Researcher: The target is UPF0336 protein SGR_2883 from Streptomyces griseus subsp. griseus.

Target sequence: MALDQSFVGRTYPPTPAYEVGREKIREFAEAVGDTHPAYVDAEAARALGHADVIAPPTFVFSITYRAAGEVVRDPQLGLDYSRVVHGDQKFSYVRPVRAGDRLTVTSTIEAVKSLAGNDIVDIRGDVHDETGELVVTALTKLVARAAEEA

Starting minibinder sequence: GRKRVETIVVDEDDEDEDIPEEQRPRVTIELDDDGRLTLDVRAGPVSKRLRARHHAKLKALGVNDEYINFLVGALSAVMRNEPLVKEFYSR

Backbone model:
């Protein structure tokens, strides 16, 4: 059965705050092979005008993907989470994430589509810091594949 | 306005793989006049070498694996060399 268009615009409570740690940033940067000095050297980051080390642009994905996962697990959607795969991903940054940020994600269903028994859900994750300022918006496309009847 | 846009094919120069260049993931990077950076990733297959290089480390950090790891790795590989991202960090 196709996802109901009435889900478009549904907004979920903000996630618990995630505090961005300097060591987590360093570990992530090393793991992805992105060695910009501002990720690991606070003086290099300060020379660029940041209060502390900044995170690689993909770092926030772990937070926004987890929040999107909570959306697709909404029982009212009726999706089989075990059949969900990740499609395209968009990030729109107002500023870099930096160590010491306390981030929350507010998720909104931006679009739904059903095609050949697959349900496609576009989820917007708005990431705010502790002062309520927007840091980055993530648009995450998830595809829930239809279960086989046997 | 004055948007500056670059599109980068991910997983470049891996001649040992049979993935056609036109099927590889792409990242479109945009920096606008207000200093906002947009990264738009079109998914696609990546080489086994790139996946293996990043997968174990990202998995050890608790990053969910196969689809997310190659997307994250592809974005990070592109970001470390892209002038528009470097300019964004300098604003």
């Amino acid at each position: 059965m196709a996802l109901d268009q009435s889900f478009v615009g549904r907004t979920y409570p903000p996630t618990p705050a995630y505090e961005v740690g300097r060591e987590k940033i360093r570990e992530f940067a090393e793991a992805v092979g992105d060695t910009h000095p501002a990720y690991v050297d606070a003086e290099a980051a300060r020379a660029l005008g940041h209060a502390d080390v900044i995170a690689p642009p993909t770092f926030v994905f772990s937070i926004t993907y987890r929040a999107a996962g909570e959306v697709v697990r909404d029982p009212q959607l009726g999706l089989d989470y075990s059949r969900v795969v990740h499609g395209d991903q968009k990030f729109s940054y107002v500023r870099p994430v930096r160590a010491g940020d306390r981030l929350t994600v507010t998720s909104t269903i931006e679009a739904v589509k059903s095609l050949a028994g697959n349900d496609i859900v576009d989820i917007r994750g708005d990431v705010h810091d502790e002062t309520g300022e927007l840091v980055v918006t993530a648009l995450t496309k998830l595809v829930a594949r239809a279960a086989e009847e046997a | 306005g004055r948007k500056r846009v670059e599109t980068i094919v991910v997983d470049e120069d891996d001649e040992d793989e049979d993935i056609p260049e036109e099927q590889r993931p792409r990242v479109t990077i945009e920096l606008d006049d207000d200093g906002r950076l947009t990264l738009d990733v079109r998914a696609g297959p990546v080489s086994k070498r790139l996946r293996a290089r990043h997968h174990a480390k990202l998995k050890a950090l608790g990053v969910n694996d196969e689809y997310i790891n190659f997307l994250v790795g592809a974005l990070s590989a592109v970001m470390r060399n892209e002038p528009l991202v470097k300019e964004f960090y300098s604003r």

All structures and binding effects here are computed predictions, not laboratory measurements.

What happens on mutating binder leucine 71 to isoleucine?

Modeller: Leu71, in the second helix, has no consistent target contact. The mutation is predicted to be tolerated, leaving the starting design as the incumbent. Ile71 rests against target Phe61, apparently adding too little to matter.

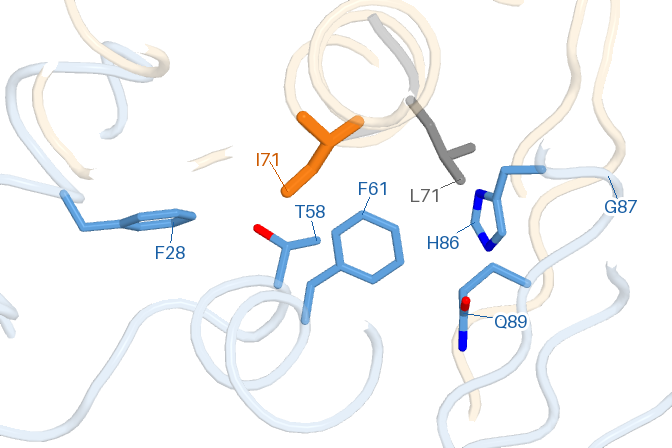
Leucine 71 to isoleucine near target Phe28, Thr58 and Phe61, with the old side chain gray, the new one orange and target residues blue. Here and below, any dashes link polar atoms that lie close in one sampled model; the text follows the consensus of the predictions, so the two can differ.

Researcher: What about arginine 36 to serine, leucine 58 to valine and leucine 61 to glycine together?

Modeller: Arg36, on the binder's third strand, grazes target Tyr93, while its first-helix Leu58 and Leu61 meet target Ala31 and Glu27, respectively. The combination is predicted to be tolerated, and the incumbent stays. All three smaller residues only skim the target. Binder His54 loses a hydrogen bond to the target backbone and binder Tyr89 gains one, which may compensate.

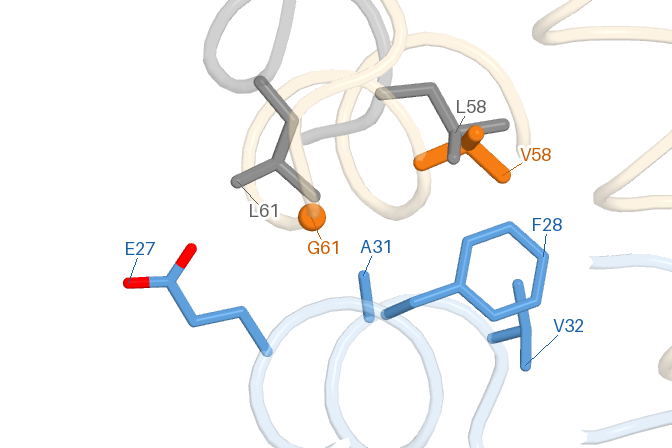
Leucine 61 to glycine and leucine 58 to valine, beside target Glu27, Phe28, Ala31 and Val32.

Researcher: And arginine 36 to lysine, serine 76 to asparagine and valine 85 to arginine?

Modeller: Binder Arg36 brushes target Tyr93. In the second helix, Ser76 has no lasting contact and Val85 just reaches target Pro57. This set is predicted to be damaging and is dropped. Arg85 forms a salt bridge with target Asp34, but the binder shifts, losing packing against target Pro57 and Val94. That may outweigh the new charge pair, though no single mutation can be blamed.

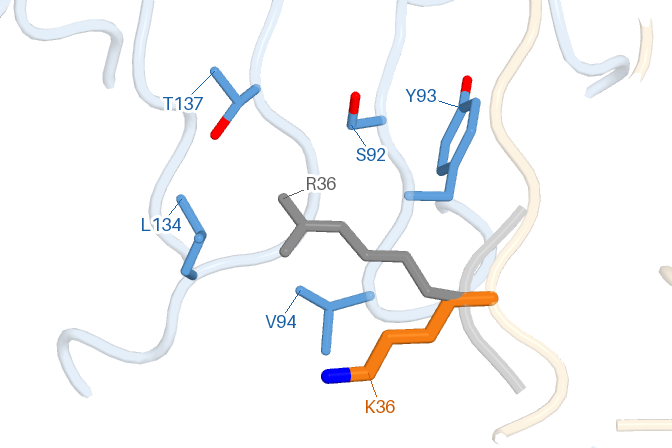
Arginine 36 to lysine, near target Ser92, Tyr93 and Val94.

Researcher: How does tyrosine 67 to glutamate fare?

Modeller: Tyr67, in the binder's second helix, makes only glancing contact with target His86. Glutamate is predicted to be advantageous, and this design becomes the incumbent. Glu67 lies against target Phe61, Ser62, Tyr65 and Arg66, with a hydrogen bond to Ser62 and a salt bridge to Arg66. An acid probably suits this partly polar, positively charged patch better than the bulky ring.

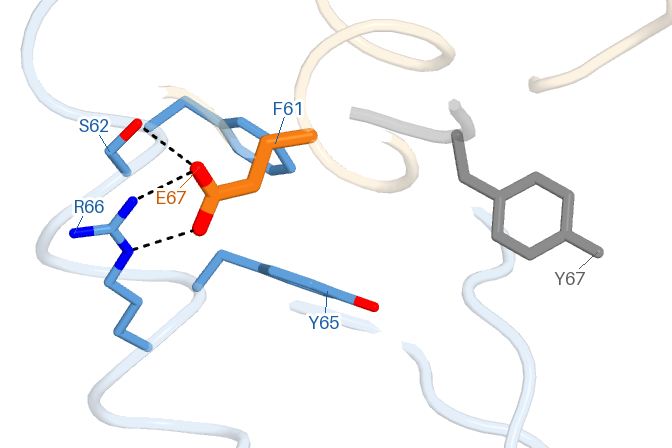
Tyrosine 67 to glutamate, with target Phe61, Ser62, Tyr65 and Arg66.

Researcher: What does arginine 80 to aspartate do?

Modeller: Binder Arg80, further along that helix, scarcely reaches target Asp34. The charge reversal is predicted to be tolerated but is not carried forward. Asp80 has no persistent target contact, suggesting that the position is too peripheral for its charge to count.

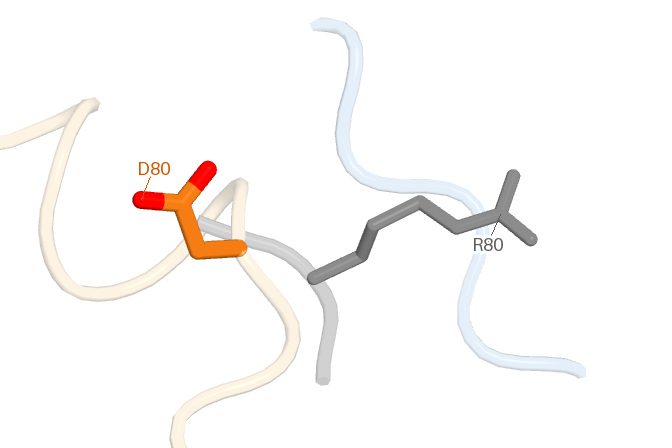
Arginine 80 to aspartate, with no target residue near enough to draw.

Researcher: And leucine 75 to tyrosine?

Modeller: Leu75, also in the second helix, sits against target Thr58. Tyrosine is predicted to be tolerated, without displacing the incumbent. It hydrogen-bonds to Thr58 and reaches target Phe28 and Val32. However, binder Leu58 and Leu61 lose contact with Phe28, so gains and losses may cancel.

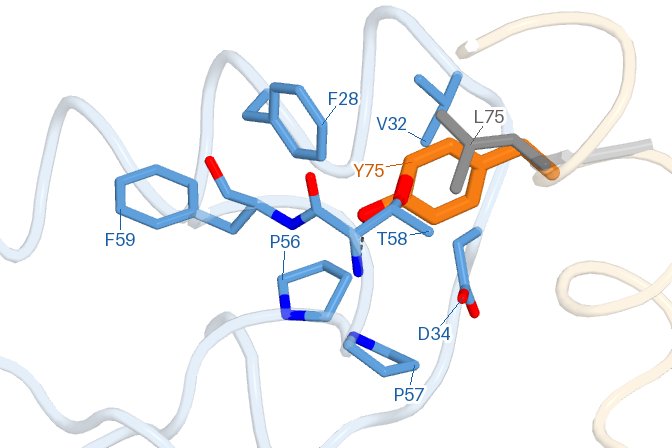
Leucine 75 to tyrosine, among target Phe28, Val32, Asp34 and Thr58.

Researcher: What about leucine 75 to histidine?

Modeller: Here, replacing the same leucine against target Thr58 is predicted to be advantageous, so His75 joins Glu67 in the incumbent. It contacts target Val32 and Pro56 and hydrogen-bonds to both Asp34 and Thr58. Histidine can donate and accept hydrogen bonds, and its link to Asp34, which leucine and tyrosine lack, plausibly explains the gain.

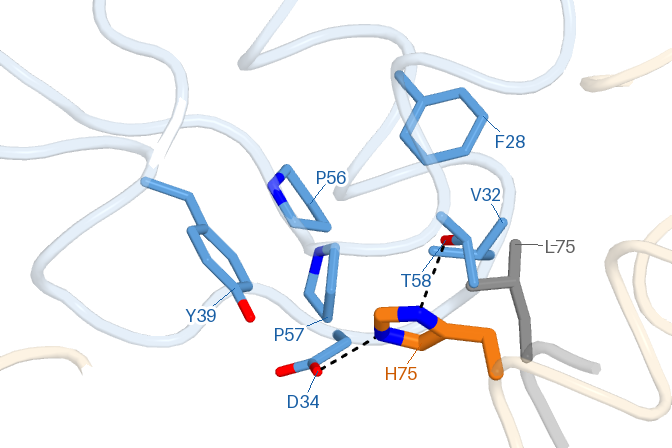
Leucine 75 to histidine, with target Val32, Asp34, Pro56 and Thr58.

Researcher: What follows from histidine 75 to glutamine?

Modeller: Binder His75 bridges target Asp34 and Thr58. The exchange is predicted to be tolerated, and histidine stays. Gln75 gives up target Pro56 but keeps both hydrogen bonds, supporting the idea that this polar pairing matters more than the ring.

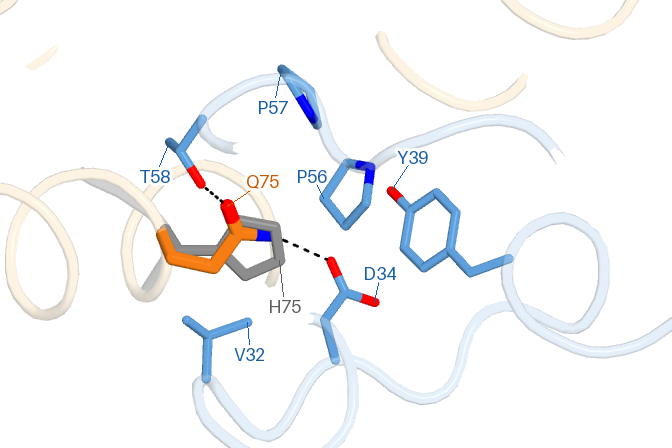
Histidine 75 to glutamine, near target Val32, Asp34 and Thr58.

Researcher: How about aspartate 40 to glutamate, histidine 75 to methionine and tyrosine 89 to leucine?

Modeller: Asp40, on the binder's third strand, touches target Lys90, and His75 bonds to target Asp34 and Thr58. Second-helix Tyr89 meets target His36, Tyr39 and Ile54, hydrogen-bonding to Tyr39. Together the mutations are predicted to be damaging, and none is kept. Glu40 still touches Lys90, but Met75 and Leu89 cannot make those side-chain hydrogen bonds. Their loss is a likely cause, although the individual effects cannot be separated.

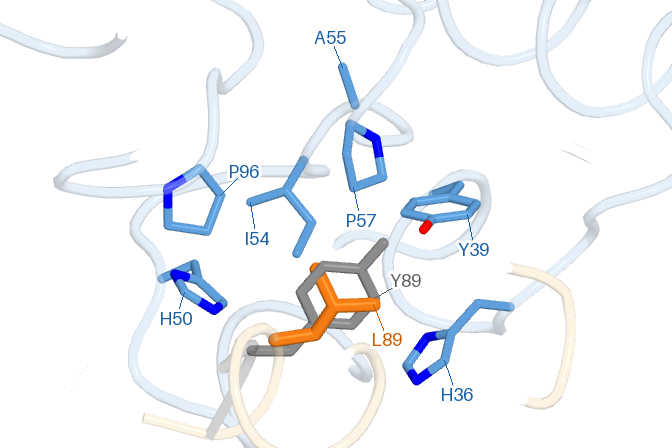
Tyrosine 89 to leucine, beside target His36, Tyr39, His50 and Ile54.

Researcher: And glutamate 67 to leucine?

Modeller: In the current incumbent, Glu67 leans on target Phe61 and Tyr65, without its earlier hydrogen bond and salt bridge. Leucine is predicted to be damaging, so glutamate remains. Leu67 touches both rings and target Ser62, so the contacts do not explain the result. Losing longer-range attraction to target Arg66 is one possibility.

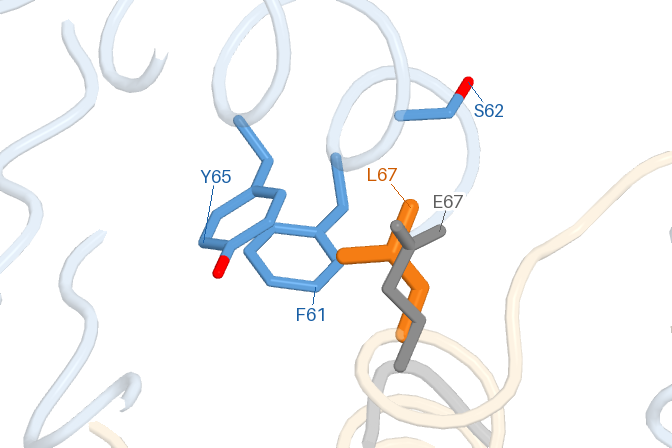
Glutamate 67 to leucine, with target Phe61, Ser62 and Tyr65.

Researcher: What happens with phenylalanine 70 to isoleucine?

Modeller: From the binder's second helix, Phe70 spans target Phe61, His86, Gln89 and Phe91. The incumbent holds, as this mutation is predicted to be damaging. Ile70 retains only Phe61 and His86, probably because a shorter, branched side chain cannot cover the same surface.

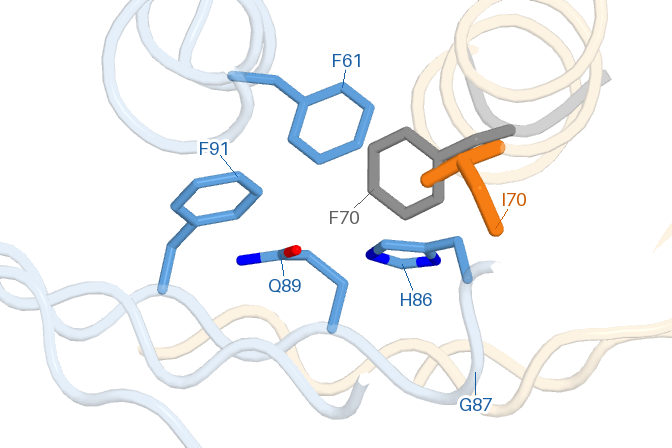
Phenylalanine 70 to isoleucine, among target Phe61, His86, Gln89 and Phe91.

Researcher: And valine 41 to glutamine?

Modeller: Val41, on the binder's third strand, pairs with target Gln89 through a backbone hydrogen bond. Glutamine is predicted to be tolerated, though it is not adopted. The bond survives, as seems reasonable for an interaction that uses neither side chain.

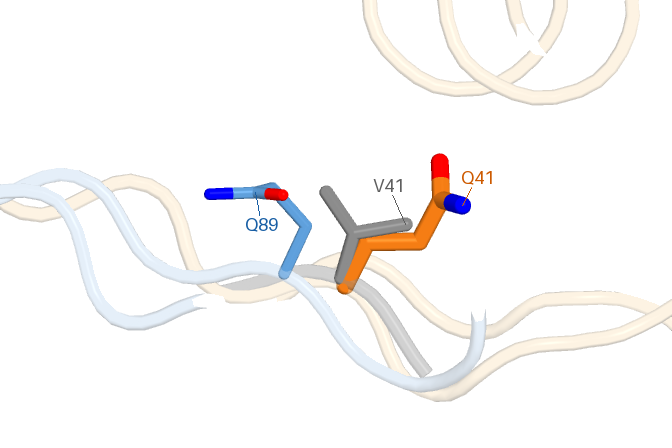
Valine 41 to glutamine, next to target Gln89.

Researcher: What about phenylalanine 70 to aspartate?

Modeller: This removes the binder ring lying across target Phe61, His86, Gln89 and Phe91. It is predicted to be damaging, and Phe70 is retained. Asp70 hydrogen-bonds to His86 but, like isoleucine, misses Gln89 and Phe91. One polar bond apparently cannot replace broad aromatic packing, and partly burying a charge may add a cost.

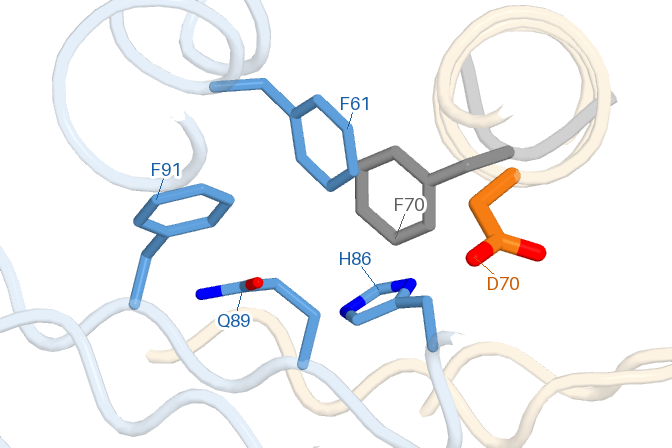
Phenylalanine 70 to aspartate, with target Phe61, His86, Gln89 and Phe91.

Researcher: How does a design with alanine 43 to proline, leucine 61 to tyrosine and valine 63 to phenylalanine compare?

Modeller: Ala43, in a binder loop, touches target Gly87 and hydrogen-bonds through its backbone to target Asp88. Binder Leu61 meets target Glu27, while Val63, in the loop between the helices, has no regular partner. The trio is predicted to be advantageous and gives the new incumbent. Pro43 keeps the Gly87 contact without the hydrogen bond. Tyr61 covers target Lys24, Glu27 and Phe28, and Phe63 meets target Phe28 and Ser62. The rings may bury more surface around Phe28, and proline may stiffen its loop, but no mutation can take the credit alone.

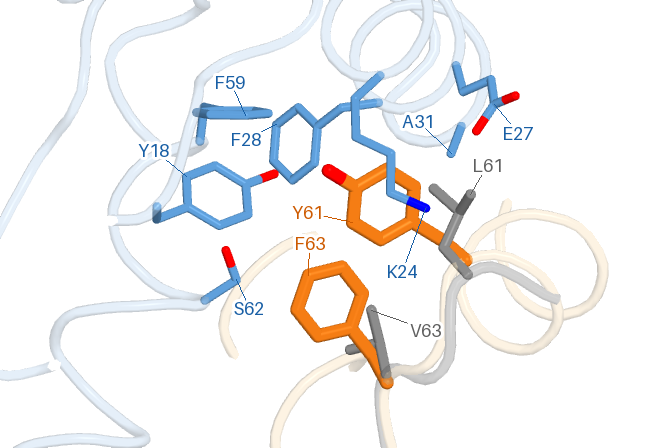
Leucine 61 to tyrosine and valine 63 to phenylalanine, near target Lys24, Glu27, Phe28 and Ser62.

Researcher: And valine 41 to asparagine?

Modeller: Binder Val41 still pairs with the backbone of target Gln89. Asparagine is predicted to be damaging, so valine stays. Asn41 keeps that pairing and adds packing and another hydrogen bond to Gln89. Binder Leu39 loses its packing against target Phe91, but that also happens with the tolerated glutamine, so contacts leave the difference unexplained. Asparagine's lower preference for strands may contribute.

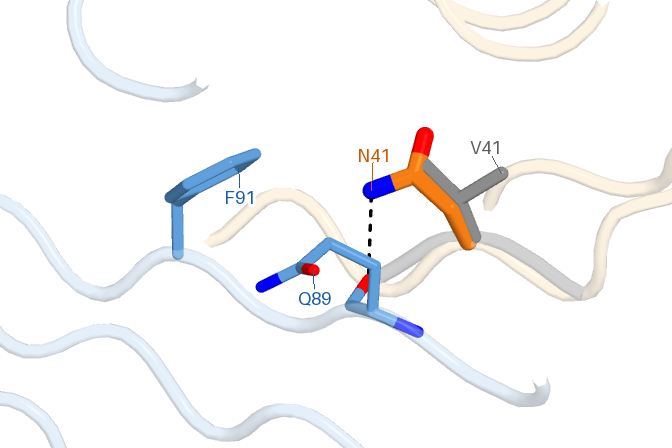
Valine 41 to asparagine, beside target Gln89 and Phe91.

Researcher: Which design is best overall?

Modeller: The one combining alanine 43 to proline, leucine 61 to tyrosine, valine 63 to phenylalanine, tyrosine 67 to glutamate and leucine 75 to histidine. It is predicted to be far better than the start, with a confidently modelled interface.

Its sequence is: GRKRVETIVVDEDDEDEDIPEEQRPRVTIELDDDGRLTLDVRPGPVSKRLRARHHAKLKAYGFNDEEINFLVGAHSAVMRNEPLVKEFYSR

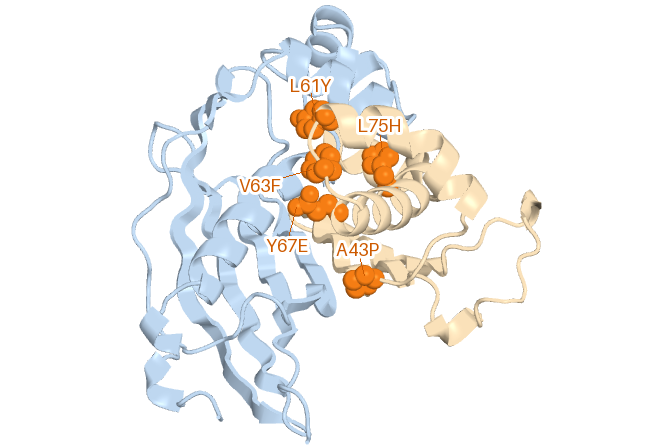
The whole final complex, with the target pale blue, the binder pale orange and side chains that differ from the start as orange spheres.

Researcher: What does this target want from a binder?

Modeller: The predictions favor a strand whose Leu37, Leu39 and Val41 pair with the backbone of target Tyr93, Phe91 and Gln89. In the binder's second helix, they favor glutamate at 67 near target Tyr65 and Arg66, phenylalanine at 70 against target Phe61 and His86, and histidine or glutamine at 75 to bond with both target Asp34 and Thr58. Binder Phe88 and Tyr89 extend the interface to target Pro96 and Tyr39. Aromatic residues at binder positions 61 and 63, around target Phe28, are favored as a package with Pro43.

On the binder, the predictions disfavor isoleucine or aspartate at 70, leucine at 67 and asparagine at 41. They also suggest caution about removing the side-chain hydrogen bonds at 75 and 89 together, or accepting a new salt bridge at the cost of existing packing.